The target was an antibiotic biosynthesis monooxygenase from Sporomusaceae.

Target sequence: MIVVVAKFKVKLGKKAELLAVAKDLIAATRQETGCISYSLLEDPYVENSFSFIEEWSDKAVLQSHFTTPHIAEWQQKSADLRDGQTVLTIYQAEETKL

Starting antibody Fv, with heavy (HC) and light (LC) chains each numbered sequentially: VH: QVQLVQSGAEVKKPGSSVKVSCKASGGTARFYIDSWVRQAPGQGLEYLGEVIHMFLSPNYNKKFKGRVTITADKSTSTAYMELSSLRSEDTAVYYCARTVFIPDPEGIVEMYWGQGTMVTVSS VL: DVVMTQSPLSLPVTLGQPASISCRSSQSLQDDSGNNSLNWFQQRPGQSPRRLIYKASNRASGVPDRFSGSGSGTDFTLKISRVEAEDVGVYYCMQDWFDPWTFGQGTKLEIK

Modelled complex:
């Protein structure tokens, strides 16, 4: 299983517009084969801080995800709404028990 | 077809830095990763790191302890690898390689290599 | 780092005969979908590397069908059904499942 954490900031006053653009990305991504989960989360204690938290069945489906039209559209439409770079971290993970 | 053309051979003194360029032409892929690999004379292949073009996010082989910097310039279709604090054991041919992911339904992964750049570190 | 071990390191072969190169990884390269992140490269004398095989068994574009890859988990094999003069060079296995990429030490293929 592949876990992705994609952190980014949103420019002041651009949150509503970003969420509108993200809605289409999320809807399309959740239909992809091998997408286990795909969520946009906000940190309530760090202003304008957002993270995509993602689970993918394998590396190949994640690579395919990055070739999709909805990712290209997200990159284009969100570029002027985001503040700074997206910090992308990718983990190879196995589910475990306590 | 993607073609990768690297900058010319360099001779460097120990303790200096080298910056190797890799210019791409051709191809229209939306998603690709540029990787850097080196080969010391008569030796095997060693991975230095990569940059994911979409995010400009580098990932480095920890062996180099922060001596490697990998960047890209989208406007010139050029990737760069800089190695600092050069040592004699850094003498090698440095290669850039581009992995291109072709959209479904084919799922084909193509890989293109530059011609290599000889970096010689000597007193 | 994942250690990739190739065998043999030197492979003299008669033209037209088959050749086989083994690669063993120190950790499984198999994902939950059954894909194996194992690559085979060819480096002809004086040339850049060329990928022959990706995902253990898929031939890269333009690679002749006399090249085939097999194996899963930790054990992988590159086969050449009939060796030709142009096949002279060094062959490397490489894993791209774990960070960093790691290569085998190489197998030098020569014509007897």
């Amino acid at each position: 299983m592949i876990v992705v954490v994609a952190k980014f900031k949103v420019k002041l006053g651009k949150k509503a517009e970003l969420l509108a653009v993200a809605k289409d990305l999320i809807a399309a991504t959740r239909q992809e084969t091998g997408c286990i989960s795909y969520s946009l989360l906000e940190d309530p204690y760090v202003e304008n801080s957002f993270s995509f938290i993602e689970e993918w069945s394998d590396k190949a489906v994640l690579q395919s995800h990055f070739t999709t039209p909805h990712i290209a559209e997200w990159q284009q439409k969100s570029a002027d709404l985001r503040d700074g770079q997206t910090v992308l971290t990718i983990y190879q993970a196995e589910e475990t028990k306590l | 077809q993607v073609q990768l053309v690297q900058s010319g051979a360099e001779v460097k003194k120990p303790g200096s830095s080298v910056k190797v360029s890799c210019k791409a032409s051709g191809g229209t892929a939306r998603f690709y990763i540029d990787s850097w690999v080196r080969q010391a004379p008569g030796q095997g292949l060693e991975y230095l790191g990569e940059v994911i073009h979409m995010f400009l996010s580098p990932n480095y082989n920890k062996k180099f302890k922060g001596r490697v910097t990998i960047t890209a310039d989208k406007s010139t279709s050029t990737a760069y690898m800089e190695l600092s604090s050069l040592r004699s054991e850094d003498t090698a041919v440095y290669y850039c390689a581009r992995t291109v992911f072709i959209p479904d339904p084919e799922g084909i992964v193509e890989m293109y290599w530059g011609q290599g750049t000889m970096v010689t570190v000597s007193s | 780092d994942v250690v990739m071990t190739q065998s043999p390191l030197s492979l003299p072969v008669t033209l037209g005969q088959p050749a086989s190169i083994s690669c063993r990884s120190s950790q499984s390269l198999q994902d939950d979908s059954g894909n194996n992140s194992l690559n085979w490269f060819q480096q002809r004398p004086g040339q850049s590397p060329r990928r022959l095989i990706y995902k253990a068994s898929n031939r890269a574009s333009g690679v002749p069908d006399r090249f085939s890859g097999s194996g899963s988990g930790t054990d992988f094999t590159l086969k050449i059904s009939r060796v030709e003069a142009e096949d002279v060079g060094v062959y490397y296995c490489m894993q791209d499942w774990f960070d960093p990429w790691t290569f085998g030490q190489g197998t030098k293929l020569e014509i007897k």

All structures and binding outcomes were predicted in silico, not measured.

Glutamine in place of HC Leu56 left the binder's predicted potency about the same. Both side chains at this CDR-H2 position only grazed target Gln85, which suggested that leucine had little hydrophobic contact to lose. The starting design remained the running best.

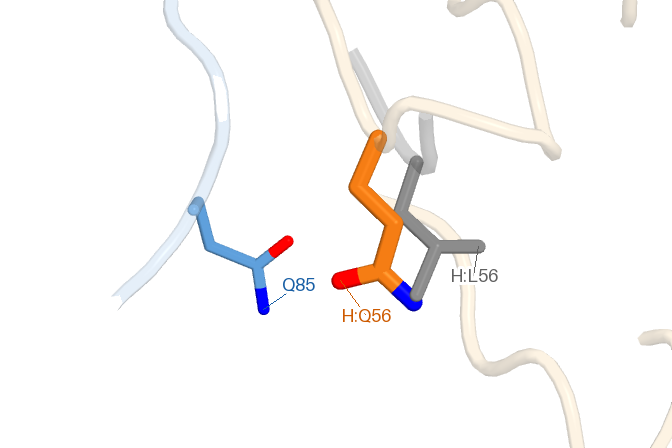
Glutamine in place of HC Leu56 near target Gln85, with the old side chain gray, the new one orange and the target blue. Each close-up shows one of several predicted models, with close polar atoms joined by dashes; the text counts only contacts that most of the models share.

With aspartate in place of HC Ser57 and methionine in place of LC Phe98, predicted binding was roughly at parity with the running best. In CDR-H2, serine had brushed target Thr86 and Leu88, whereas aspartate hydrogen-bonded to the Leu88 backbone. In CDR-L3, methionine lost the ring's contact with target Gln92. The two effects may have cancelled, and neither edit was kept.

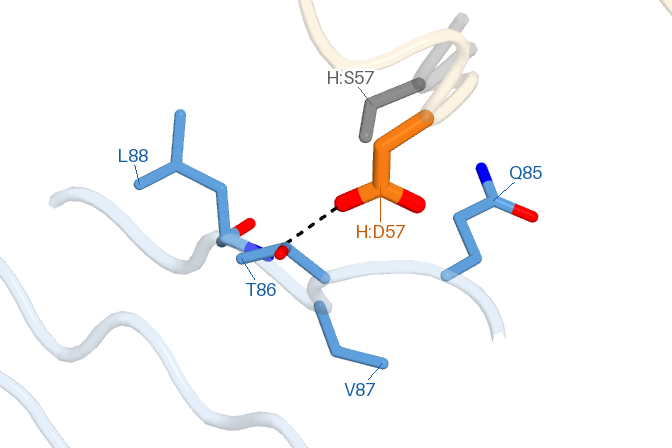
Aspartate in place of HC Ser57, with target Gln85 through Leu88.

The variant with tyrosine in place of HC Ile52 and asparagine in place of LC Asp96 was predicted to be less able to bind. The CDR-H2 isoleucine had lightly contacted target Leu88, and the CDR-L3 aspartate had made a backbone hydrogen bond to target Lys59. The new complex could not be modelled reliably, so the loss went unexplained. Both edits were dropped.

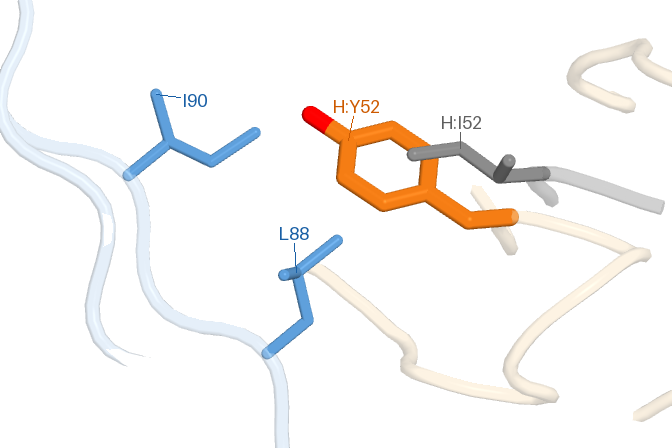
Tyrosine in place of HC Ile52, with target Leu88 and Ile90.

For lysine in place of HC Arg30, the prediction was essentially no change in binding. The CDR-H1 arginine had skimmed target Pro69 and Ala72, while lysine kept the charge but made no lasting contact. Elsewhere, LC Trp97 gained a backbone hydrogen bond to target Gln92 without evident benefit. Arginine was retained.

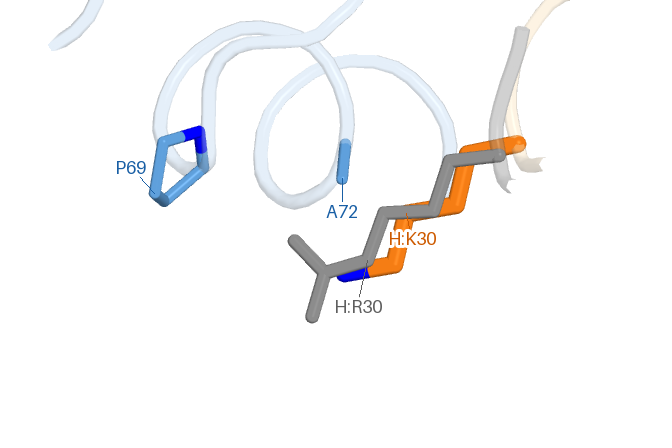
Lysine in place of HC Arg30, with target Pro69 and Ala72.

With asparagine in place of HC Phe101 and isoleucine in place of LC Asp32, the modelled grip on the target loosened sharply. The CDR-H3 ring had rested against target Gln63, and the CDR-L1 aspartate had hydrogen-bonded to the backbone of target Met1, despite lying near the like-charged target Glu94. No dependable binding geometry emerged. Losing the ring, the hydrogen bond or both may have outweighed any relief of repulsion, and the pair was discarded.

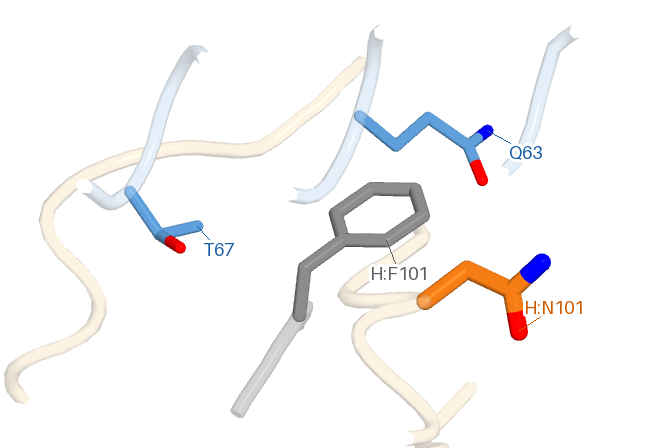
Asparagine in place of HC Phe101, with target Gln63 and Thr67.

Isoleucine in place of HC Phe55, together with glycine in place of LC Asp96, rendered the binder far less potent in the prediction. The CDR-H2 phenylalanine had lain against target Phe66 and Leu88, a hydrophobic patch that a smaller, branched residue might cover poorly. Glycine might also have made the loop bonded to target Lys59 too flexible. The variant's placement was too uncertain to test either idea, and it was set aside.

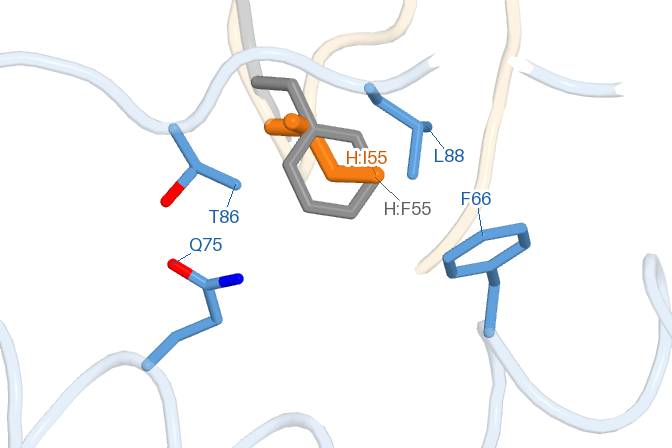
Isoleucine in place of HC Phe55, with target Phe66, Gln75, Thr86 and Leu88.

For methionine in place of HC Phe31 and histidine in place of LC Asp31, the computed result was a loss of binding relative to the running best. In CDR-H1, phenylalanine had spanned target Gln63, Phe66 and Thr67, but methionine reached only the last two. In CDR-L1, histidine stayed against target Asp58 and removed a like-charge pairing, while LC Asp96 gained a salt bridge to target Lys59. The reduced packing may have outweighed these electrostatic gains, although the edits were not separated. Neither was kept.

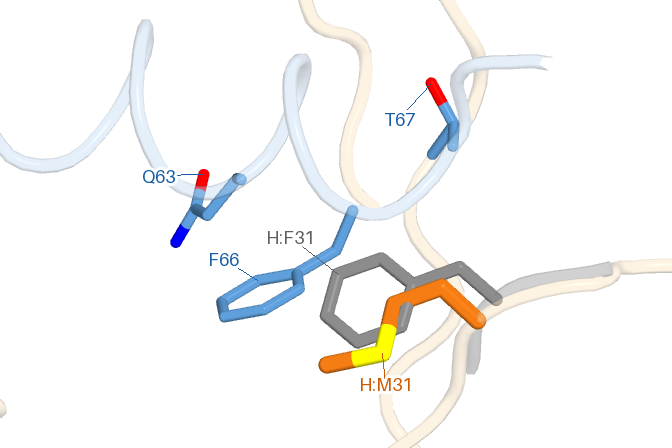
Methionine in place of HC Phe31, with target Gln63, Phe66 and Thr67.

Isoleucine in place of HC Arg30 and valine in place of HC Phe31 were expected to leave the binder much less able to bind. Arginine had made only glancing contacts, so the likelier cause was valine being too short to replace the ring across target Gln63, Phe66 and Thr67. Without a trustworthy model of the complex, this remained an inference. The running best was unchanged.

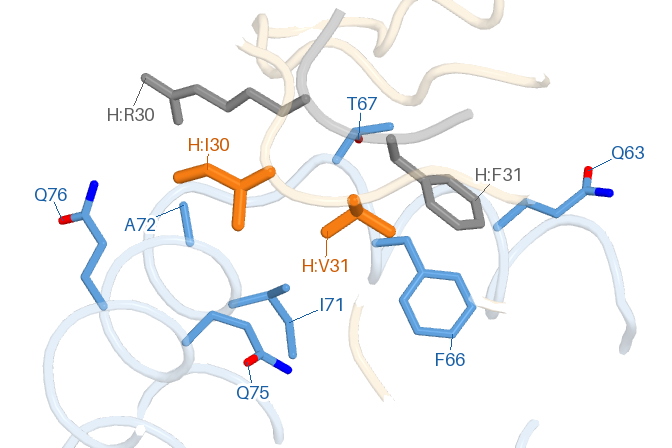
Isoleucine in place of HC Arg30 and valine in place of HC Phe31, with target residues including Gln63, Phe66, Thr67 and Ala72.

Threonine in place of HC Asp104 brought, in short, little change in predicted binding. This CDR-H3 position lost its hydrogen bond to target Ser64, while HC Arg30 gained one to the backbone of target Thr67. Either the original bond mattered little or the new one compensated. The edit was not carried forward.

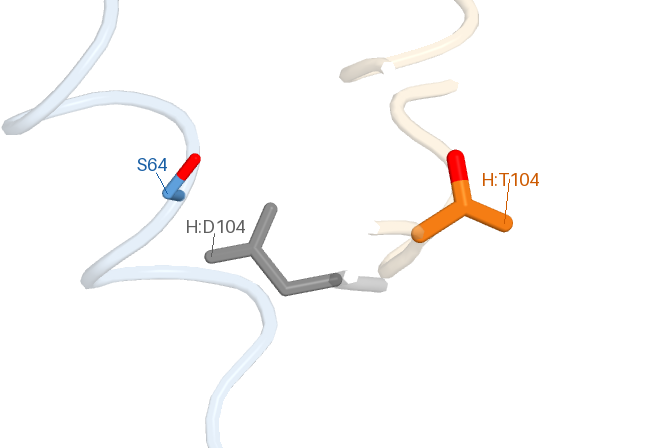
Threonine in place of HC Asp104, with target Ser64.

The predicted grip loosened with arginine in place of HC Phe101. Arginine preserved the contact with target Gln63 and added a hydrogen bond to target Ser64, and HC Ser57 gained one to the backbone of target Leu88. These contacts did not explain the loss. One possibility was that confining a flexible, charged side chain cost more than the bonds returned. Phenylalanine stayed.

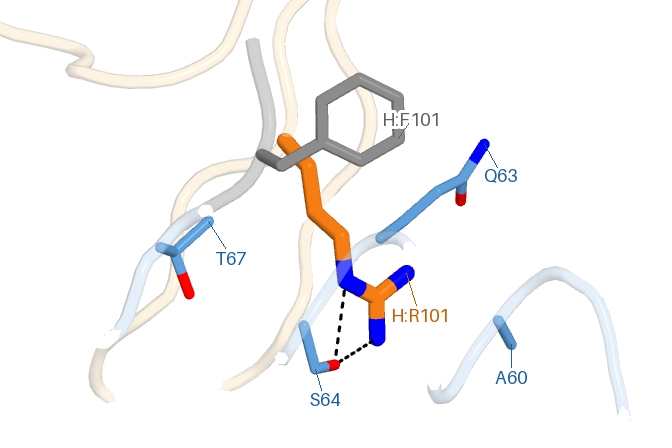
Arginine in place of HC Phe101, with target Ala60, Gln63, Ser64 and Thr67.

Tryptophan in place of HC Phe31 lowered the binder's computed potency. The larger ring still lay against target Gln63, Phe66 and Thr67, and it added a hydrogen bond to the Phe66 backbone, so no missing contact accounted for the result. Together with the methionine and valine variants, this suggested a site suited to the size and shape of phenylalanine, which was retained.

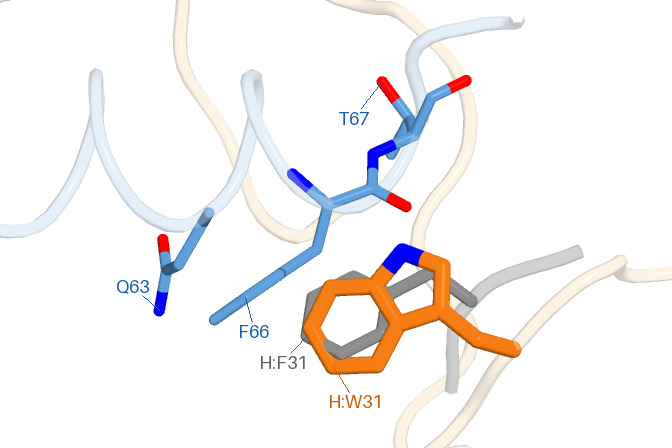
Tryptophan in place of HC Phe31, with target Gln63, Phe66 and Thr67.

For isoleucine in place of HC Val109, predicted binding showed a gain over the running best. The CDR-H3 valine had made no persistent contact, whereas isoleucine, one carbon larger, just reached target Gln63. LC Asp96 also gained a salt bridge to target Lys59. Because the direct contact was so light, the extra bulk may have acted partly by settling the neighbouring loops. This variant became the running best.

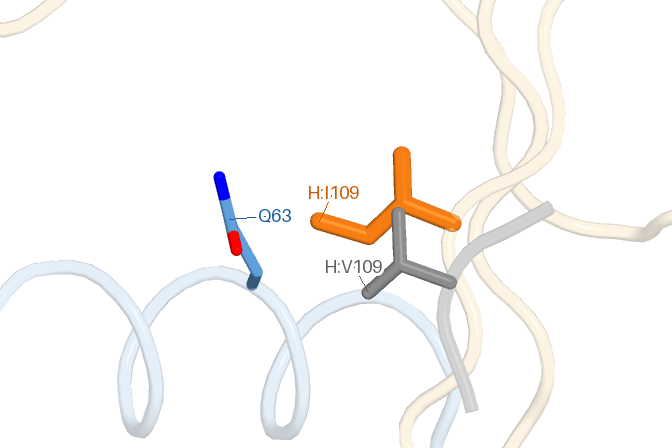
Isoleucine in place of HC Val109, with target Gln63.

On that background, tyrosine in place of HC Phe55 and glutamine in place of LC Asp96 were predicted to leave the binder far less able to bind. Tyrosine added a hydroxyl to a ring that had nestled against target Phe66, Thr86 and Leu88. Glutamine removed the charge needed for the salt bridge to target Lys59. Either could have been costly, but no reliable structure was obtained, and both were rejected.

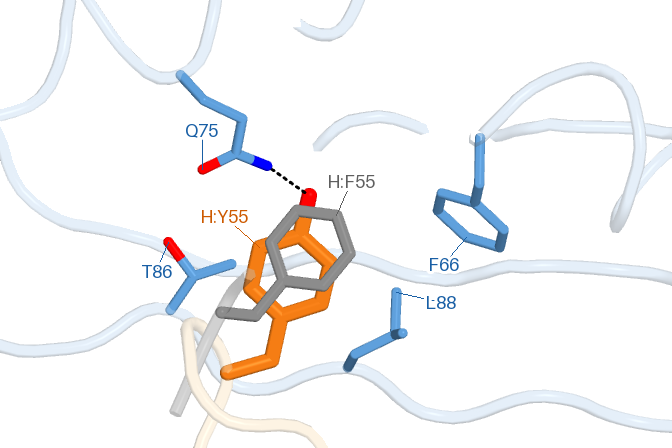
Tyrosine in place of HC Phe55, with target Phe66, Gln75, Thr86 and Leu88.

The prediction for threonine in place of LC Ser33 was worse binding. Like serine, threonine at this CDR-L1 position sat against target Asp58 and hydrogen-bonded to it. However, the salt bridge between LC Asp96 and the adjacent target Lys59 disappeared, perhaps because the added methyl group shifted the local fit. Serine was kept.

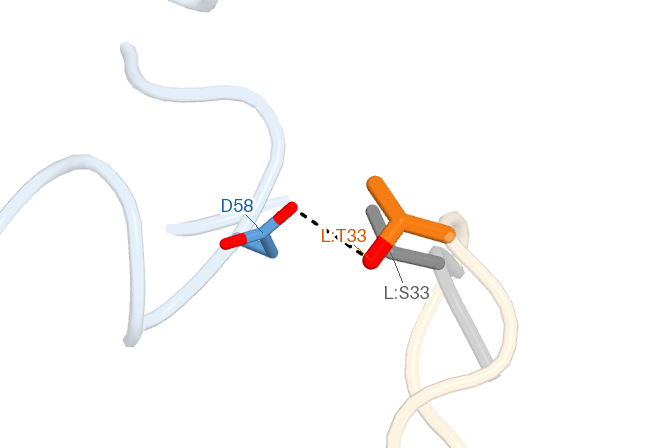
Threonine in place of LC Ser33, with target Asp58.

With valine in place of HC Phe31 and tyrosine in place of HC Phe101, the computed grip loosened greatly. Both original rings had contacted target Gln63, and the variant could not be positioned with confidence. Valine at HC position 31 had now featured in two large losses, which made it a suspect, although the tyrosine hydroxyl could also have contributed. Neither edit was adopted.

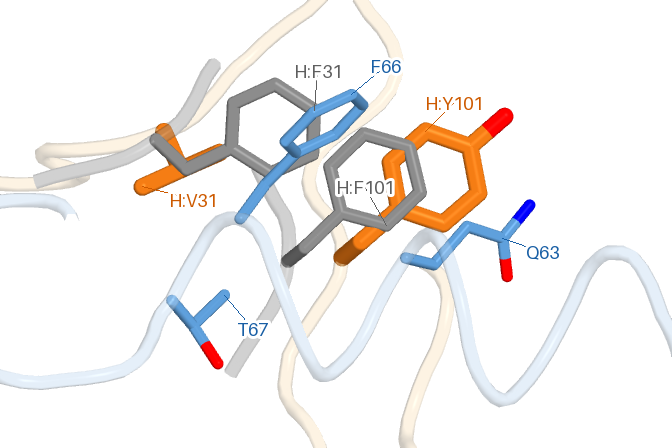
Valine in place of HC Phe31 and tyrosine in place of HC Phe101, with target Gln63, Phe66 and Thr67.

Serine in place of HC Asp104 and leucine in place of HC Gly107 rendered the binder more potent in the prediction. Within CDR-H3, serine gave up the hydrogen bond to target Ser64, while leucine settled against target Gln63 from a position where glycine had made no stable contact. LC Ser37 also gained a hydrogen bond to target Lys59. Added nonpolar packing was a plausible explanation, given that threonine at HC position 104 had been neutral, but neither edit was tested alone. Both were carried forward.

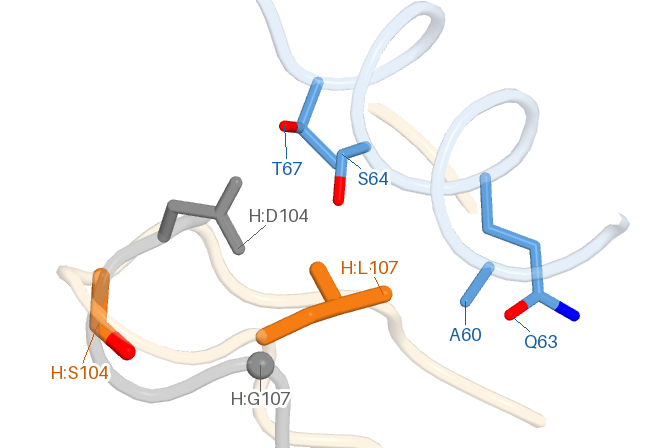
Serine in place of HC Asp104 and leucine in place of HC Gly107, with target Ala60, Gln63, Ser64 and Thr67.

The best design overall combined HC Ser104, Leu107 and Ile109 with an unchanged LC. It was predicted to bind far better than the starting design, and its interface was modelled with moderate confidence.

Final sequence: VH: QVQLVQSGAEVKKPGSSVKVSCKASGGTARFYIDSWVRQAPGQGLEYLGEVIHMFLSPNYNKKFKGRVTITADKSTSTAYMELSSLRSEDTAVYYCARTVFIPSPELIIEMYWGQGTMVTVSS VL: DVVMTQSPLSLPVTLGQPASISCRSSQSLQDDSGNNSLNWFQQRPGQSPRRLIYKASNRASGVPDRFSGSGSGTDFTLKISRVEAEDVGVYYCMQDWFDPWTFGQGTKLEIK

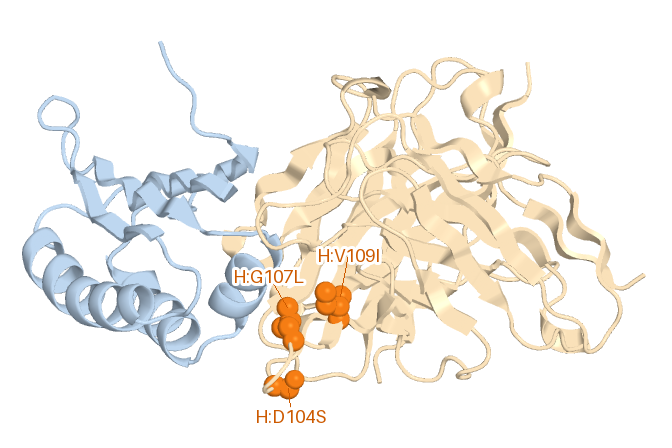
The final complex, with the target pale blue, the binder pale orange and the side chains that differ from the start as orange spheres.

Overall, the predictions favored aromatic and aliphatic cover over the target's helical surface at Gln63, Phe66 and Thr67. HC Phe31 spanned all three, HC Phe101 and Leu107 met Gln63, and HC Pro103 met Thr67, while isoleucine was preferred to valine at HC position 109. HC Met54 and Phe55 extended the cover from target Phe66 toward Ile71 and Leu88, respectively. Around target Asp58 and Lys59, the favored design used small polar or acidic partners: LC Ser33 for the former, and LC Ser37 and Asp96 for the latter. LC Asp32 bonded to the backbone of target Met1, and LC Trp97, which was never varied, contacted target Ile2, Lys59 and Gln92.

HC positions 30, 56, 57 and 104 and LC position 98 tolerated at least one replacement. The predictions disfavored tryptophan at HC position 31, arginine at HC position 101 and threonine at LC position 33, even though each kept or added hydrogen bonds. Replacements of HC Phe55 and LC Asp96 also fared poorly, though they were tried only in paired edits. What the predictions favored was keeping the three HC phenylalanines at the interface and the acidic partner for target Lys59, while adding aliphatic bulk in CDR-H3 beside target Gln63.